Biochemist: An asparagine near the end of a target helix touches both chains of this antibody Fv. The target is a DUF2642 domain-containing protein from Beijerinckiaceae, possibly just one domain of it.

The target sequence is: MSDKDAVMKGLLEKLVSKAKNAHRDTKITTIAGATQIISGHSVQDQEIDIGEVSISWTDGTRTFLIPYSSIDHILMV

The starting antibody is: VH: QVQLVQSGAEVKKPGASVKVSCKAFGYTFTDYAMHWVRQAPGQGLEWVGWINPKNGNTRYAQKFQGRVTMTRDTSISTAYMELSRLRSDDTAVYYCARDFDEEDEKDYSWGQGTMVTVSS VL: DIQMTQSPSSVSASVGDRVTIACQASQYVILQLNWYQQRPGKAPQLLIYAADNLLSGVPSRFSGSGSGTDFTLTINSLQPEDFATYYCQQKWKTPLTFGGGTKLEIK

Here is the predicted structure of the unmutated complex.
Amino acid sequence: MSDKDAVMKGLLEKLVSKAKNAHRDTKITTIAGATQIISGHSVQDQEIDIGEVSISWTDGTRTFLIPYSSIDHILMV
Amino acid sequence: QVQLVQSGAEVKKPGASVKVSCKAFGYTFTDYAMHWVRQAPGQGLEWVGWINPKNGNTRYAQKFQGRVTMTRDTSISTAYMELSRLRSDDTAVYYCARDFDEEDEKDYSWGQGTMVTVSS
Amino acid sequence: DIQMTQSPSSVSASVGDRVTIACQASQYVILQLNWYQQRPGKAPQLLIYAADNLLSGVPSRFSGSGSGTDFTLTINSLQPEDFATYYCQQKWKTPLTFGGGTKLEIK
Repeated sequence: MSDKDAVMKGLLEKLVSKAKNAHRDTKITTIAGATQIISGHSVQDQEIDIGEVSISWTDGTRTFLIPYSSIDHILMV
Repeated sequence: QVQLVQSGAEVKKPGASVKVSCKAFGYTFTDYAMHWVRQAPGQGLEWVGWINPKNGNTRYAQKFQGRVTMTRDTSISTAYMELSRLRSDDTAVYYCARDFDEEDEKDYSWGQGTMVTVSS
Repeated sequence: DIQMTQSPSSVSASVGDRVTIACQASQYVILQLNWYQQRPGKAPQLLIYAADNLLSGVPSRFSGSGSGTDFTLTINSLQPEDFATYYCQQKWKTPLTFGGGTKLEIK
């Protein structure tokens, strides 16, 4: 895990926690410009894993995995 | 002001079922999940499960799976928890609680609790 | 399931004292850790969410800290109304789980 990965992991931990407590979504935009949404609703089946080098989650149908090195920025929306 | 009003105390025999109600006032009922938490006399808090009142979806703690059913009636802003095949160790106060929202802190609330006593 | 171990189970203290309550999760819960206060005969009340955020109206003598698996609630300069039972709760993964509680009693 690089220093940049450790920083992004910490930022995601804080933002995802805040978003879930505010019933807001977390939006991840990749360096390539793609966007993904992690739901902030408590009853969504979102098994979120904030790992050492990537974040992954499921929406009950699909599984998403984004390496921290691919993330450009994150927002609470 | 947000208020959750629960049905009255129940006394049941082992093997019976109980259905506790929780009527919501002062907020849009379908906007927040409703949690159910129980507390046996002199014991700690135990999460039973939750329901999304908009669509009726539920999630239960594994120890209650197969014995608990959570439902709601959106026309009267009321959530329900039914627990079947009651045992003496189901004796507890059962609380409903609206999911927390940091952007609506003043409206966060628990019901007053419903004592369910299971005895032979 | 994520087990929450809370210590001590009880503490006897005087008005004006500083009390520290520990909560340890069996698995990483990031910052999704709440603290509740429960007075006898009453429903629990949320004091702190996301490890260190005080609800509006909660006195500043309450503070929370920690992340991951190890969390602490601190009460500085205890007041008579603070004698109650305190619970931690993780809200990261279902089933949501509570610590066993810490009963704070007057010495």

What surrounds that asparagine?

Structural biologist: All structures and binding outcomes here are computer predictions, not measurements. Numbering is sequential along each chain; antibody residues are marked heavy or light, and the rest are the target's. The asparagine, Asn21, shares its helix with Glu13, Lys14, Ser17, Lys18 and Ala22. Loops supply His23, Arg24 and the stretch around Val43 and Asp45, while Ile48 and Ile50 offer a hydrophobic strand surface.

Biochemist: The first trial is heavy D101N, in CDR-H3. Does it outperform the start?

Structural biologist: Yes, it is predicted to outperform it, and becomes the current lead. Heavy Asp101 rests against His23, whereas the asparagine touches Ala22 as well. A neutral amide of nearly the same size may suit the helix end, where exposed backbone carbonyls tend to disfavor negative charge.

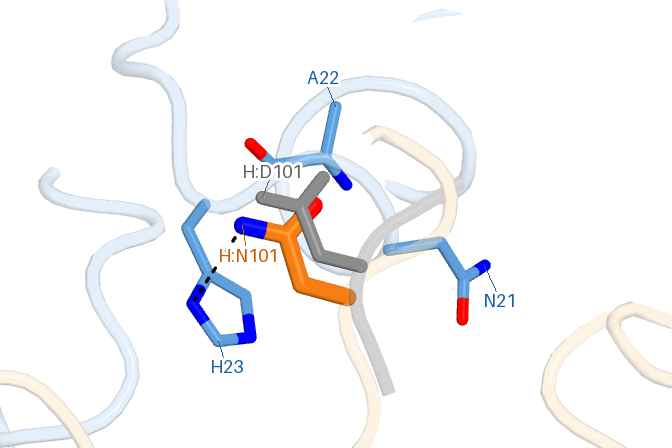
Heavy D101N beside target Asn21, Ala22 and His23, with the old side chain gray, the new one orange and target residues blue. Throughout, dashed lines are the polar contacts of just the one model drawn; the text counts only contacts that most of the models share.

Biochemist: Is binding better after light Q32H, in CDR-L1, or not?

Structural biologist: It is predicted to be worse, so the glutamine stays. Light Gln32 touches Ser17 and hydrogen-bonds to Asn21. Histidine bonds to Ser17 and reaches Lys20, but gives up Asn21, and light Leu31 loses Lys14. The flexible amide probably serves Asn21 in a way the ring cannot.

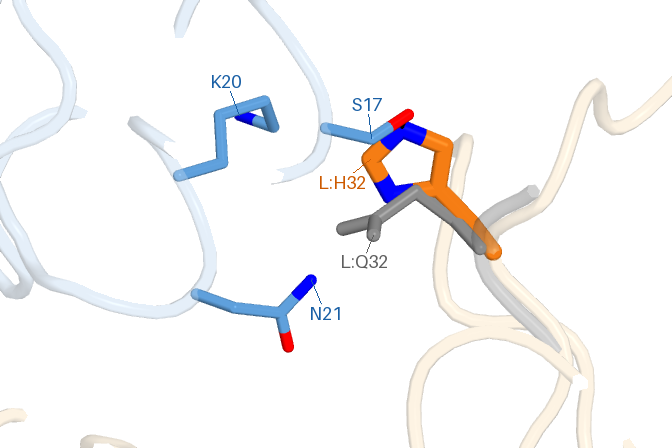
Light Q32H with target Ser17, Lys20 and Asn21.

Biochemist: Say whether heavy N101S raises binding.

Structural biologist: It doesn't; it lowers predicted binding. Serine keeps the His23 contact but loses Ala22, so it may be too short to fill this spot as asparagine does. The current lead keeps heavy Asn101.

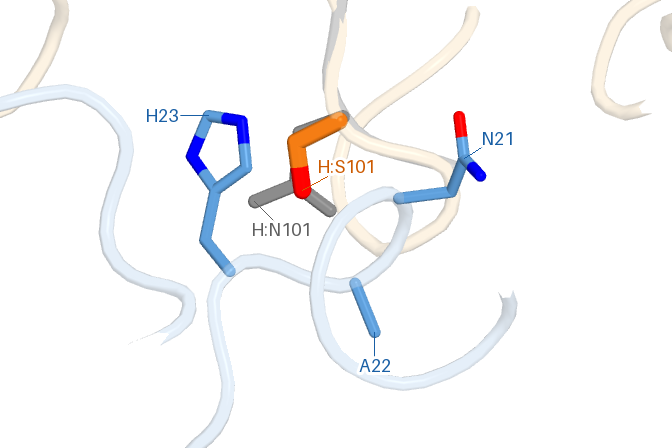
Heavy N101S with target Asn21, Ala22 and His23.

Biochemist: Summarize the consequence of heavy D99T, also in CDR-H3.

Structural biologist: Reduced binding in the model, and the edit is dropped. Heavy Asp99 hydrogen-bonds to Ser42, whereas threonine only leans on it. Light Lys91 gains a bond to Asn21, which apparently does not make up for losing the carboxylate, a good acceptor for a serine hydroxyl.

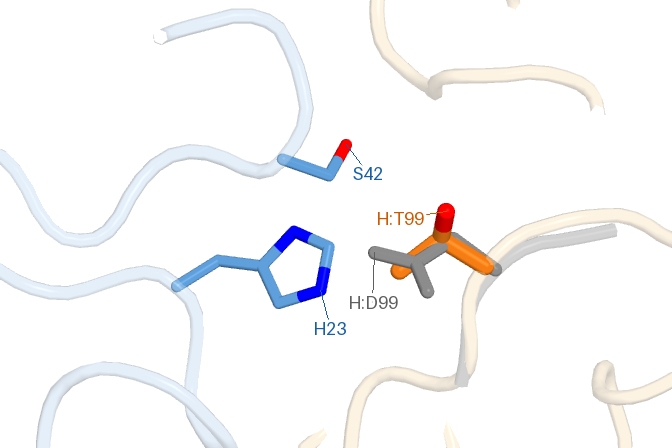
Heavy D99T near target His23 and Ser42.

Biochemist: Do heavy Y32F, heavy R59P and light I30L together give the target a stronger partner?

Structural biologist: No, a weaker one by prediction, so none is kept. Heavy Phe32 still meets His23, and light Leu30 still meets Glu13 and Ile50. In CDR-H2, heavy Arg59 only grazes Asp45 in the current lead, and proline touches Val43 instead. Heavy Asn101 gains a bond to the Ala22 backbone, while heavy Glu103 loses its packing against Arg24. These modest changes single out no culprit.

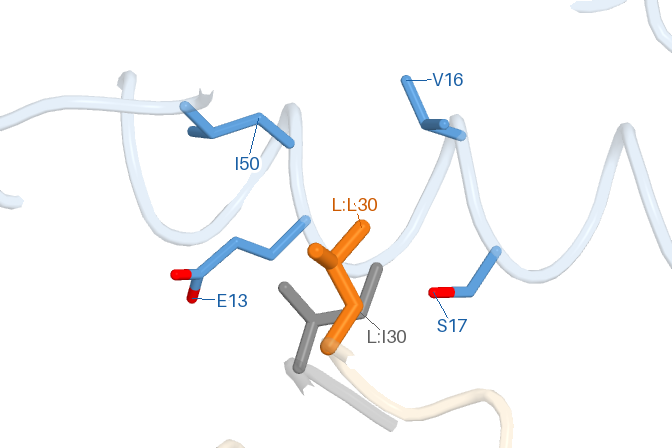
Light I30L with target Glu13, Val16, Ser17 and Ile50.

Biochemist: True or false: combining heavy N52D, heavy N101P and light I30L would cost some binding.

Structural biologist: True, and the predicted loss is large, so the current lead stands. Heavy Asp52 and light Leu30 keep their predecessors' contacts, but heavy Pro101 lets go of Ala22 and His23. The antibody shifts, and despite new contacts elsewhere, heavy Phe100 loses its backbone bond to His23, and heavy Glu102 its Asn21 backbone bond and Lys18 salt bridge. Proline may distort CDR-H3, though this trial does not isolate it.

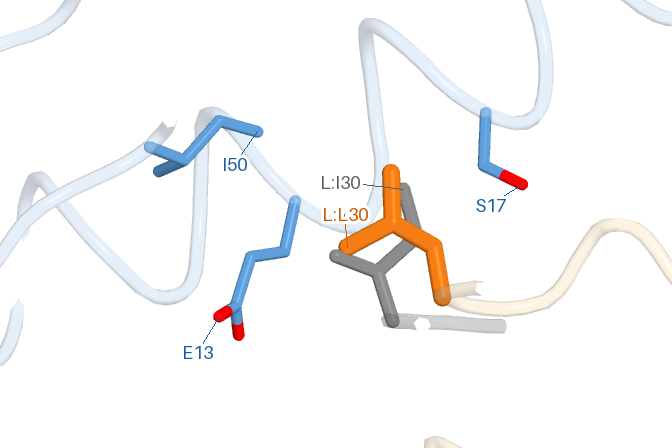
Light I30L beside target Glu13, Ser17 and Ile50.

Biochemist: Does heavy N101Y outperform the current lead?

Structural biologist: No, it is predicted to underperform badly and is discarded. Tyrosine still touches Ala22 and His23, but heavy Glu103 no longer nestles against Ala22 and Arg24, and light Lys93 loses its bond to the Ile48 backbone. Reaching Ala22 is therefore not enough; the bulky ring may unsettle the wider fit.

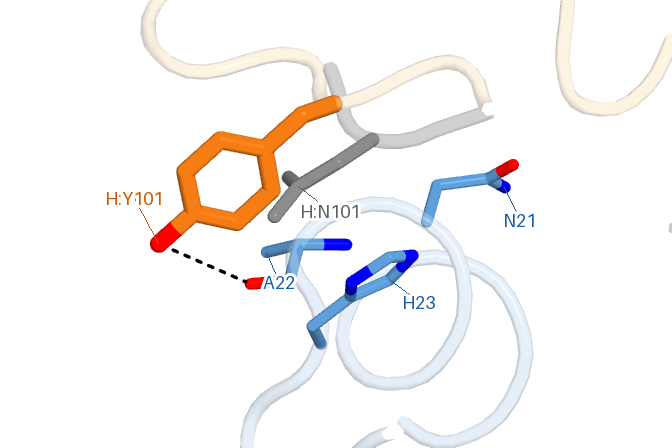
Heavy N101Y with target Asn21, Ala22 and His23.

Biochemist: Is binding better after heavy D31E, heavy N101P and light W92Y?

Structural biologist: No, it is computed to be far worse, and none carries forward. Beforehand, heavy Asp31 has no lasting target contact, heavy Asn101 touches Ala22 and His23, and light Trp92, in CDR-L3, lies against Val16, Lys20, Ile48 and Ile50. The variant cannot be placed reliably on the target, so there are no new contacts to explain the loss.

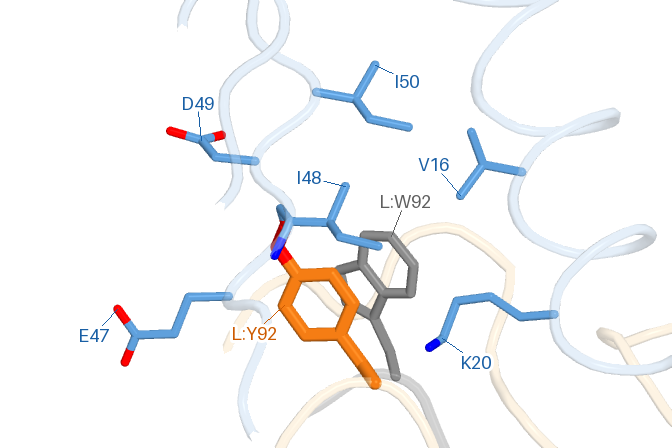
Light W92Y with target Val16, Lys20 and Glu47 through Ile50.

Biochemist: Tell me whether light K93Y, in CDR-L3, raises binding.

Structural biologist: It doesn't; modelled binding falls, and lysine stays. Both residues hydrogen-bond to the Ile48 backbone, but only light Lys93 forms a salt bridge with Glu47. Positive charge seems useful beside this acidic loop.

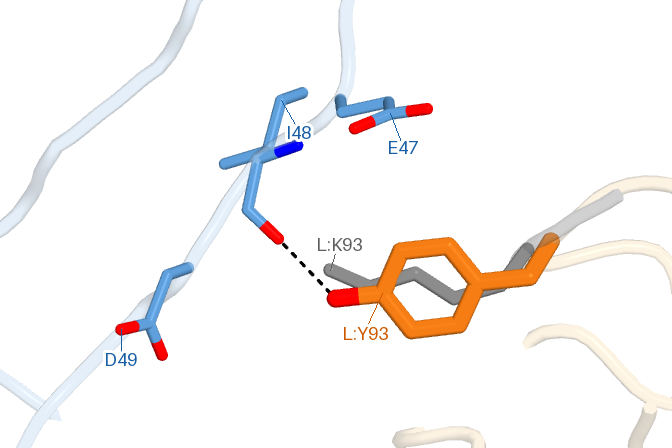
Light K93Y with target Glu47, Ile48 and Asp49.

Biochemist: What is the consequence of heavy N52Q, heavy E102S and light L31M?

Structural biologist: Enhanced predicted binding, and this becomes the current lead. Heavy Gln52, longer than asparagine, keeps Val43 and adds a hydrogen bond to His41. Heavy Ser102 gives up the Lys18 salt bridge and Ala22 contact, but keeps the backbone pairing with Asn21 and bonds further to that backbone. Light Met31 retains Lys14 and bonds through its own backbone to Ser17. Heavy Phe100 also gains contact with Asn21, and light Ser67 a bond to Glu13. The credit belongs to the set.

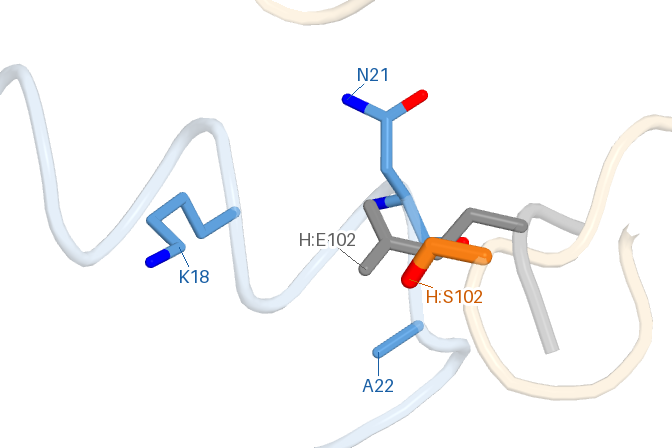
Heavy E102S with target Lys18, Asn21 and Ala22.

Biochemist: Does light W92Y on its own give the target a stronger partner?

Structural biologist: Yes, a stronger one is predicted, and the edit joins the current lead. Light Trp92 lies against Val16 and Ile48; tyrosine instead hydrogen-bonds to the Ile48 backbone. Heavy Trp50 and light Tyr28 gain bonds to the backbones of Val43 and Ile50 respectively, and light Met31 reaches Glu13, although heavy Ser102 loses its packing against Asn21. The smaller ring may let both chains settle differently. An edit from a losing combination can thus help in another context.

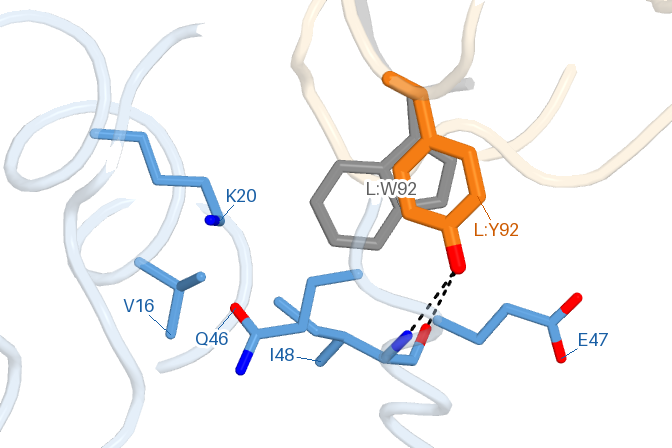
Light W92Y with target Val16, Lys20, Gln46, Glu47 and Ile48.

Biochemist: True or false: light A50R, in CDR-L2, would cost some binding.

Structural biologist: True, much of the predicted binding is lost, so alanine remains. Light Ala50 sits against Ser17, and arginine extends to Lys18 and Asn21 too. Yet heavy Ala33 loses Val43, heavy Asp99 its Ser42 bond, and heavy Phe100 its Asn21 contact. A long cation beside a lysine-rich helix plausibly brings both crowding and repulsion.

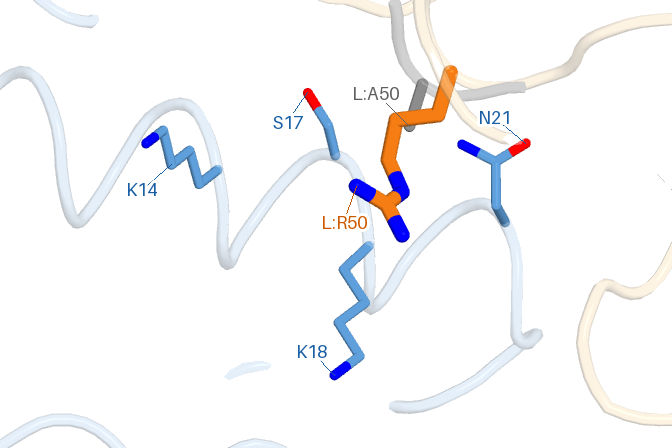
Light A50R with target Lys14, Ser17, Lys18 and Asn21.

Biochemist: Does the variant with heavy Q52L, heavy D99S and light M31S outperform the current lead?

Structural biologist: No, it falls far short in the predictions and is set aside. Heavy Leu52 touches Val43, which is all the glutamine now does. Heavy Ser99 loses the Ser42 bond and merely brushes His23. Light Ser31 keeps the backbone bond to Ser17 but no longer reaches Glu13 or Lys14. Heavy Ala33 also loses Val43, and heavy Ser102 a bond to Asn21. Either shortened side chain could contribute.

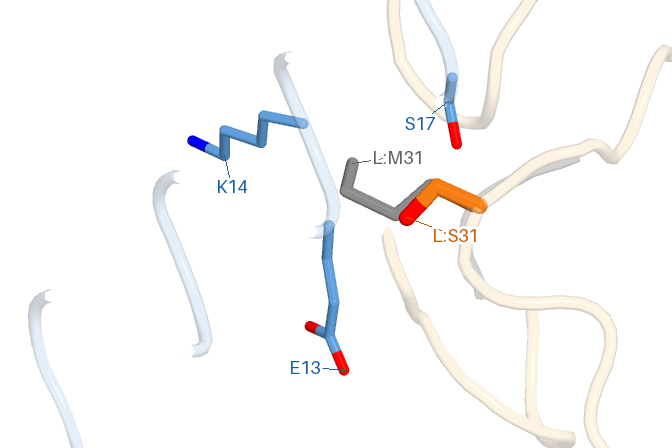
Light M31S with target Glu13, Lys14 and Ser17.

Biochemist: Is binding better after heavy W50T, heavy S102Y and light Y49N, or not?

Structural biologist: It is expected to be far worse, so the current lead holds. Heavy Trp50 covers Val43 and bonds to its backbone, while threonine makes no stable contact. Heavy Tyr102 keeps the backbone pairing with Asn21 and touches Ala22, but lacks serine's additional bond. In the framework, light Asn49 swaps packing against Asn21 for a hydrogen bond. Among other shifts, heavy Asp99 releases Ser42. Removing the large indole is a plausible cause, but it is not isolated.

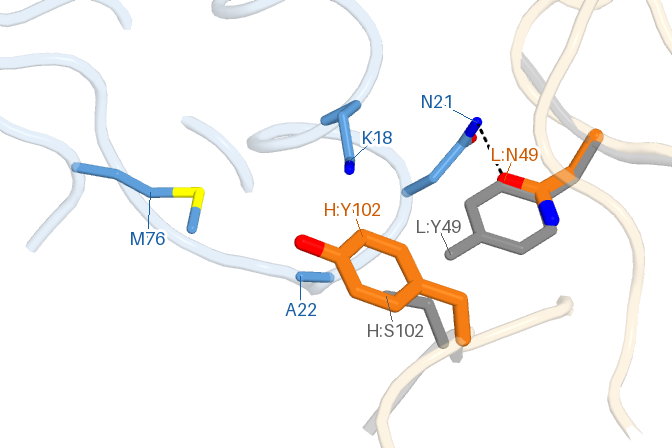
Heavy S102Y and light Y49N with target Lys18, Asn21, Ala22 and Met76.

Biochemist: Say whether heavy S102K raises binding.

Structural biologist: It doesn't; it lowers computed binding, and serine stays. Lysine preserves the backbone pairing with Asn21 but lacks serine's extra bond there. Heavy Ala33 loses Val43, heavy Trp50 its bond to that residue, and light Lys93 its Glu47 salt bridge. A small hydroxyl-bearing side chain probably fits this helix end better.

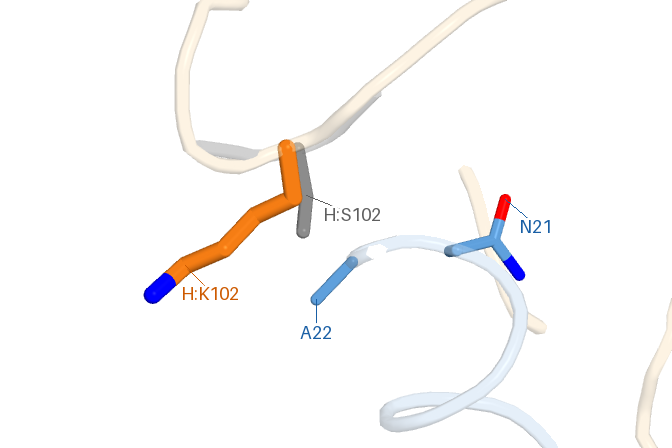
Heavy S102K with target Asn21 and Ala22.

Biochemist: Sum up the effect of heavy A33Y, heavy F100H and light T94N.

Structural biologist: Greatly reduced predicted binding; none is adopted. In CDR-H1, heavy Ala33 sits against Val43, whereas tyrosine only skims it and Ser42. Heavy His100 scarcely meets Asn21 and lacks phenylalanine's backbone bond to His23. Light Asn94 still bonds to Asp45, but without threonine's packing and backbone bond. Neighboring heavy residues also lose contacts with His23 and Val43, so the damage is too widespread to assign to one edit.

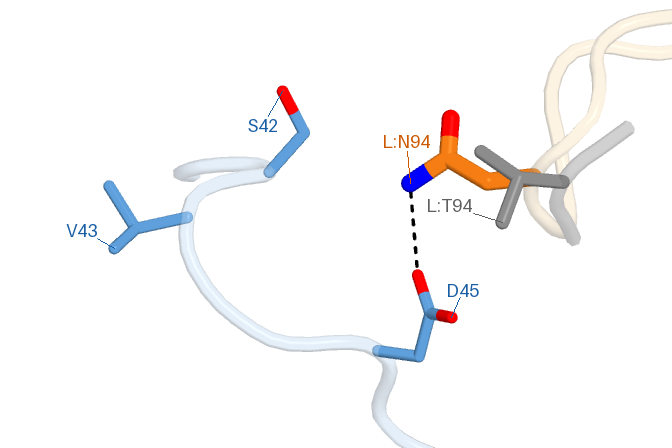
Light T94N with target Ser42, Val43 and Asp45.

Biochemist: Which design is best overall?

Structural biologist: The one carrying heavy N52Q, D101N and E102S with light L31M and W92Y. It is predicted to bind far better than the start, and its interface is modelled with confidence.

Its sequence is: VH: QVQLVQSGAEVKKPGASVKVSCKAFGYTFTDYAMHWVRQAPGQGLEWVGWIQPKNGNTRYAQKFQGRVTMTRDTSISTAYMELSRLRSDDTAVYYCARDFNSEDEKDYSWGQGTMVTVSS VL: DIQMTQSPSSVSASVGDRVTIACQASQYVIMQLNWYQQRPGKAPQLLIYAADNLLSGVPSRFSGSGSGTDFTLTINSLQPEDFATYYCQQKYKTPLTFGGGTKLEIK

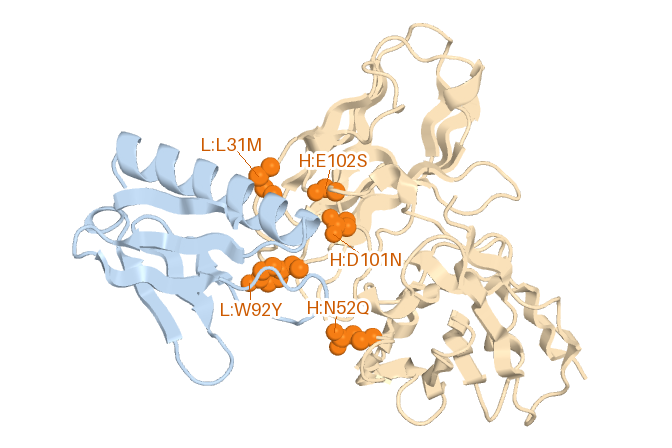
The whole final complex, with the target pale blue, the antibody pale orange and side chains that differ from the start as orange spheres.

Biochemist: What does this target want from a binder?

Structural biologist: Around Asn21 and His23, the predictions favor backbone hydrogen bonds from heavy Phe100 and Ser102, a compact neutral amide at heavy 101, a small hydroxyl at heavy 102 and glutamine at light 32. Along the helix they favor a small residue at light 50, and beside Ile48, tyrosine over tryptophan at light 92. On the loop they favor a carboxylate at heavy 99 for Ser42 and a positive charge at light 93 for Glu47.

Heavy Ala33, Trp50 and Gln52 around Val43, light Met31 on the helix and light Thr94 at Asp45 also carry the modelled interface, though their support comes from combined edits. The predictions argue against bulk or proline at heavy 101, long cations at heavy 102 or light 50, and gaining local contacts at the expense of established hydrogen bonds.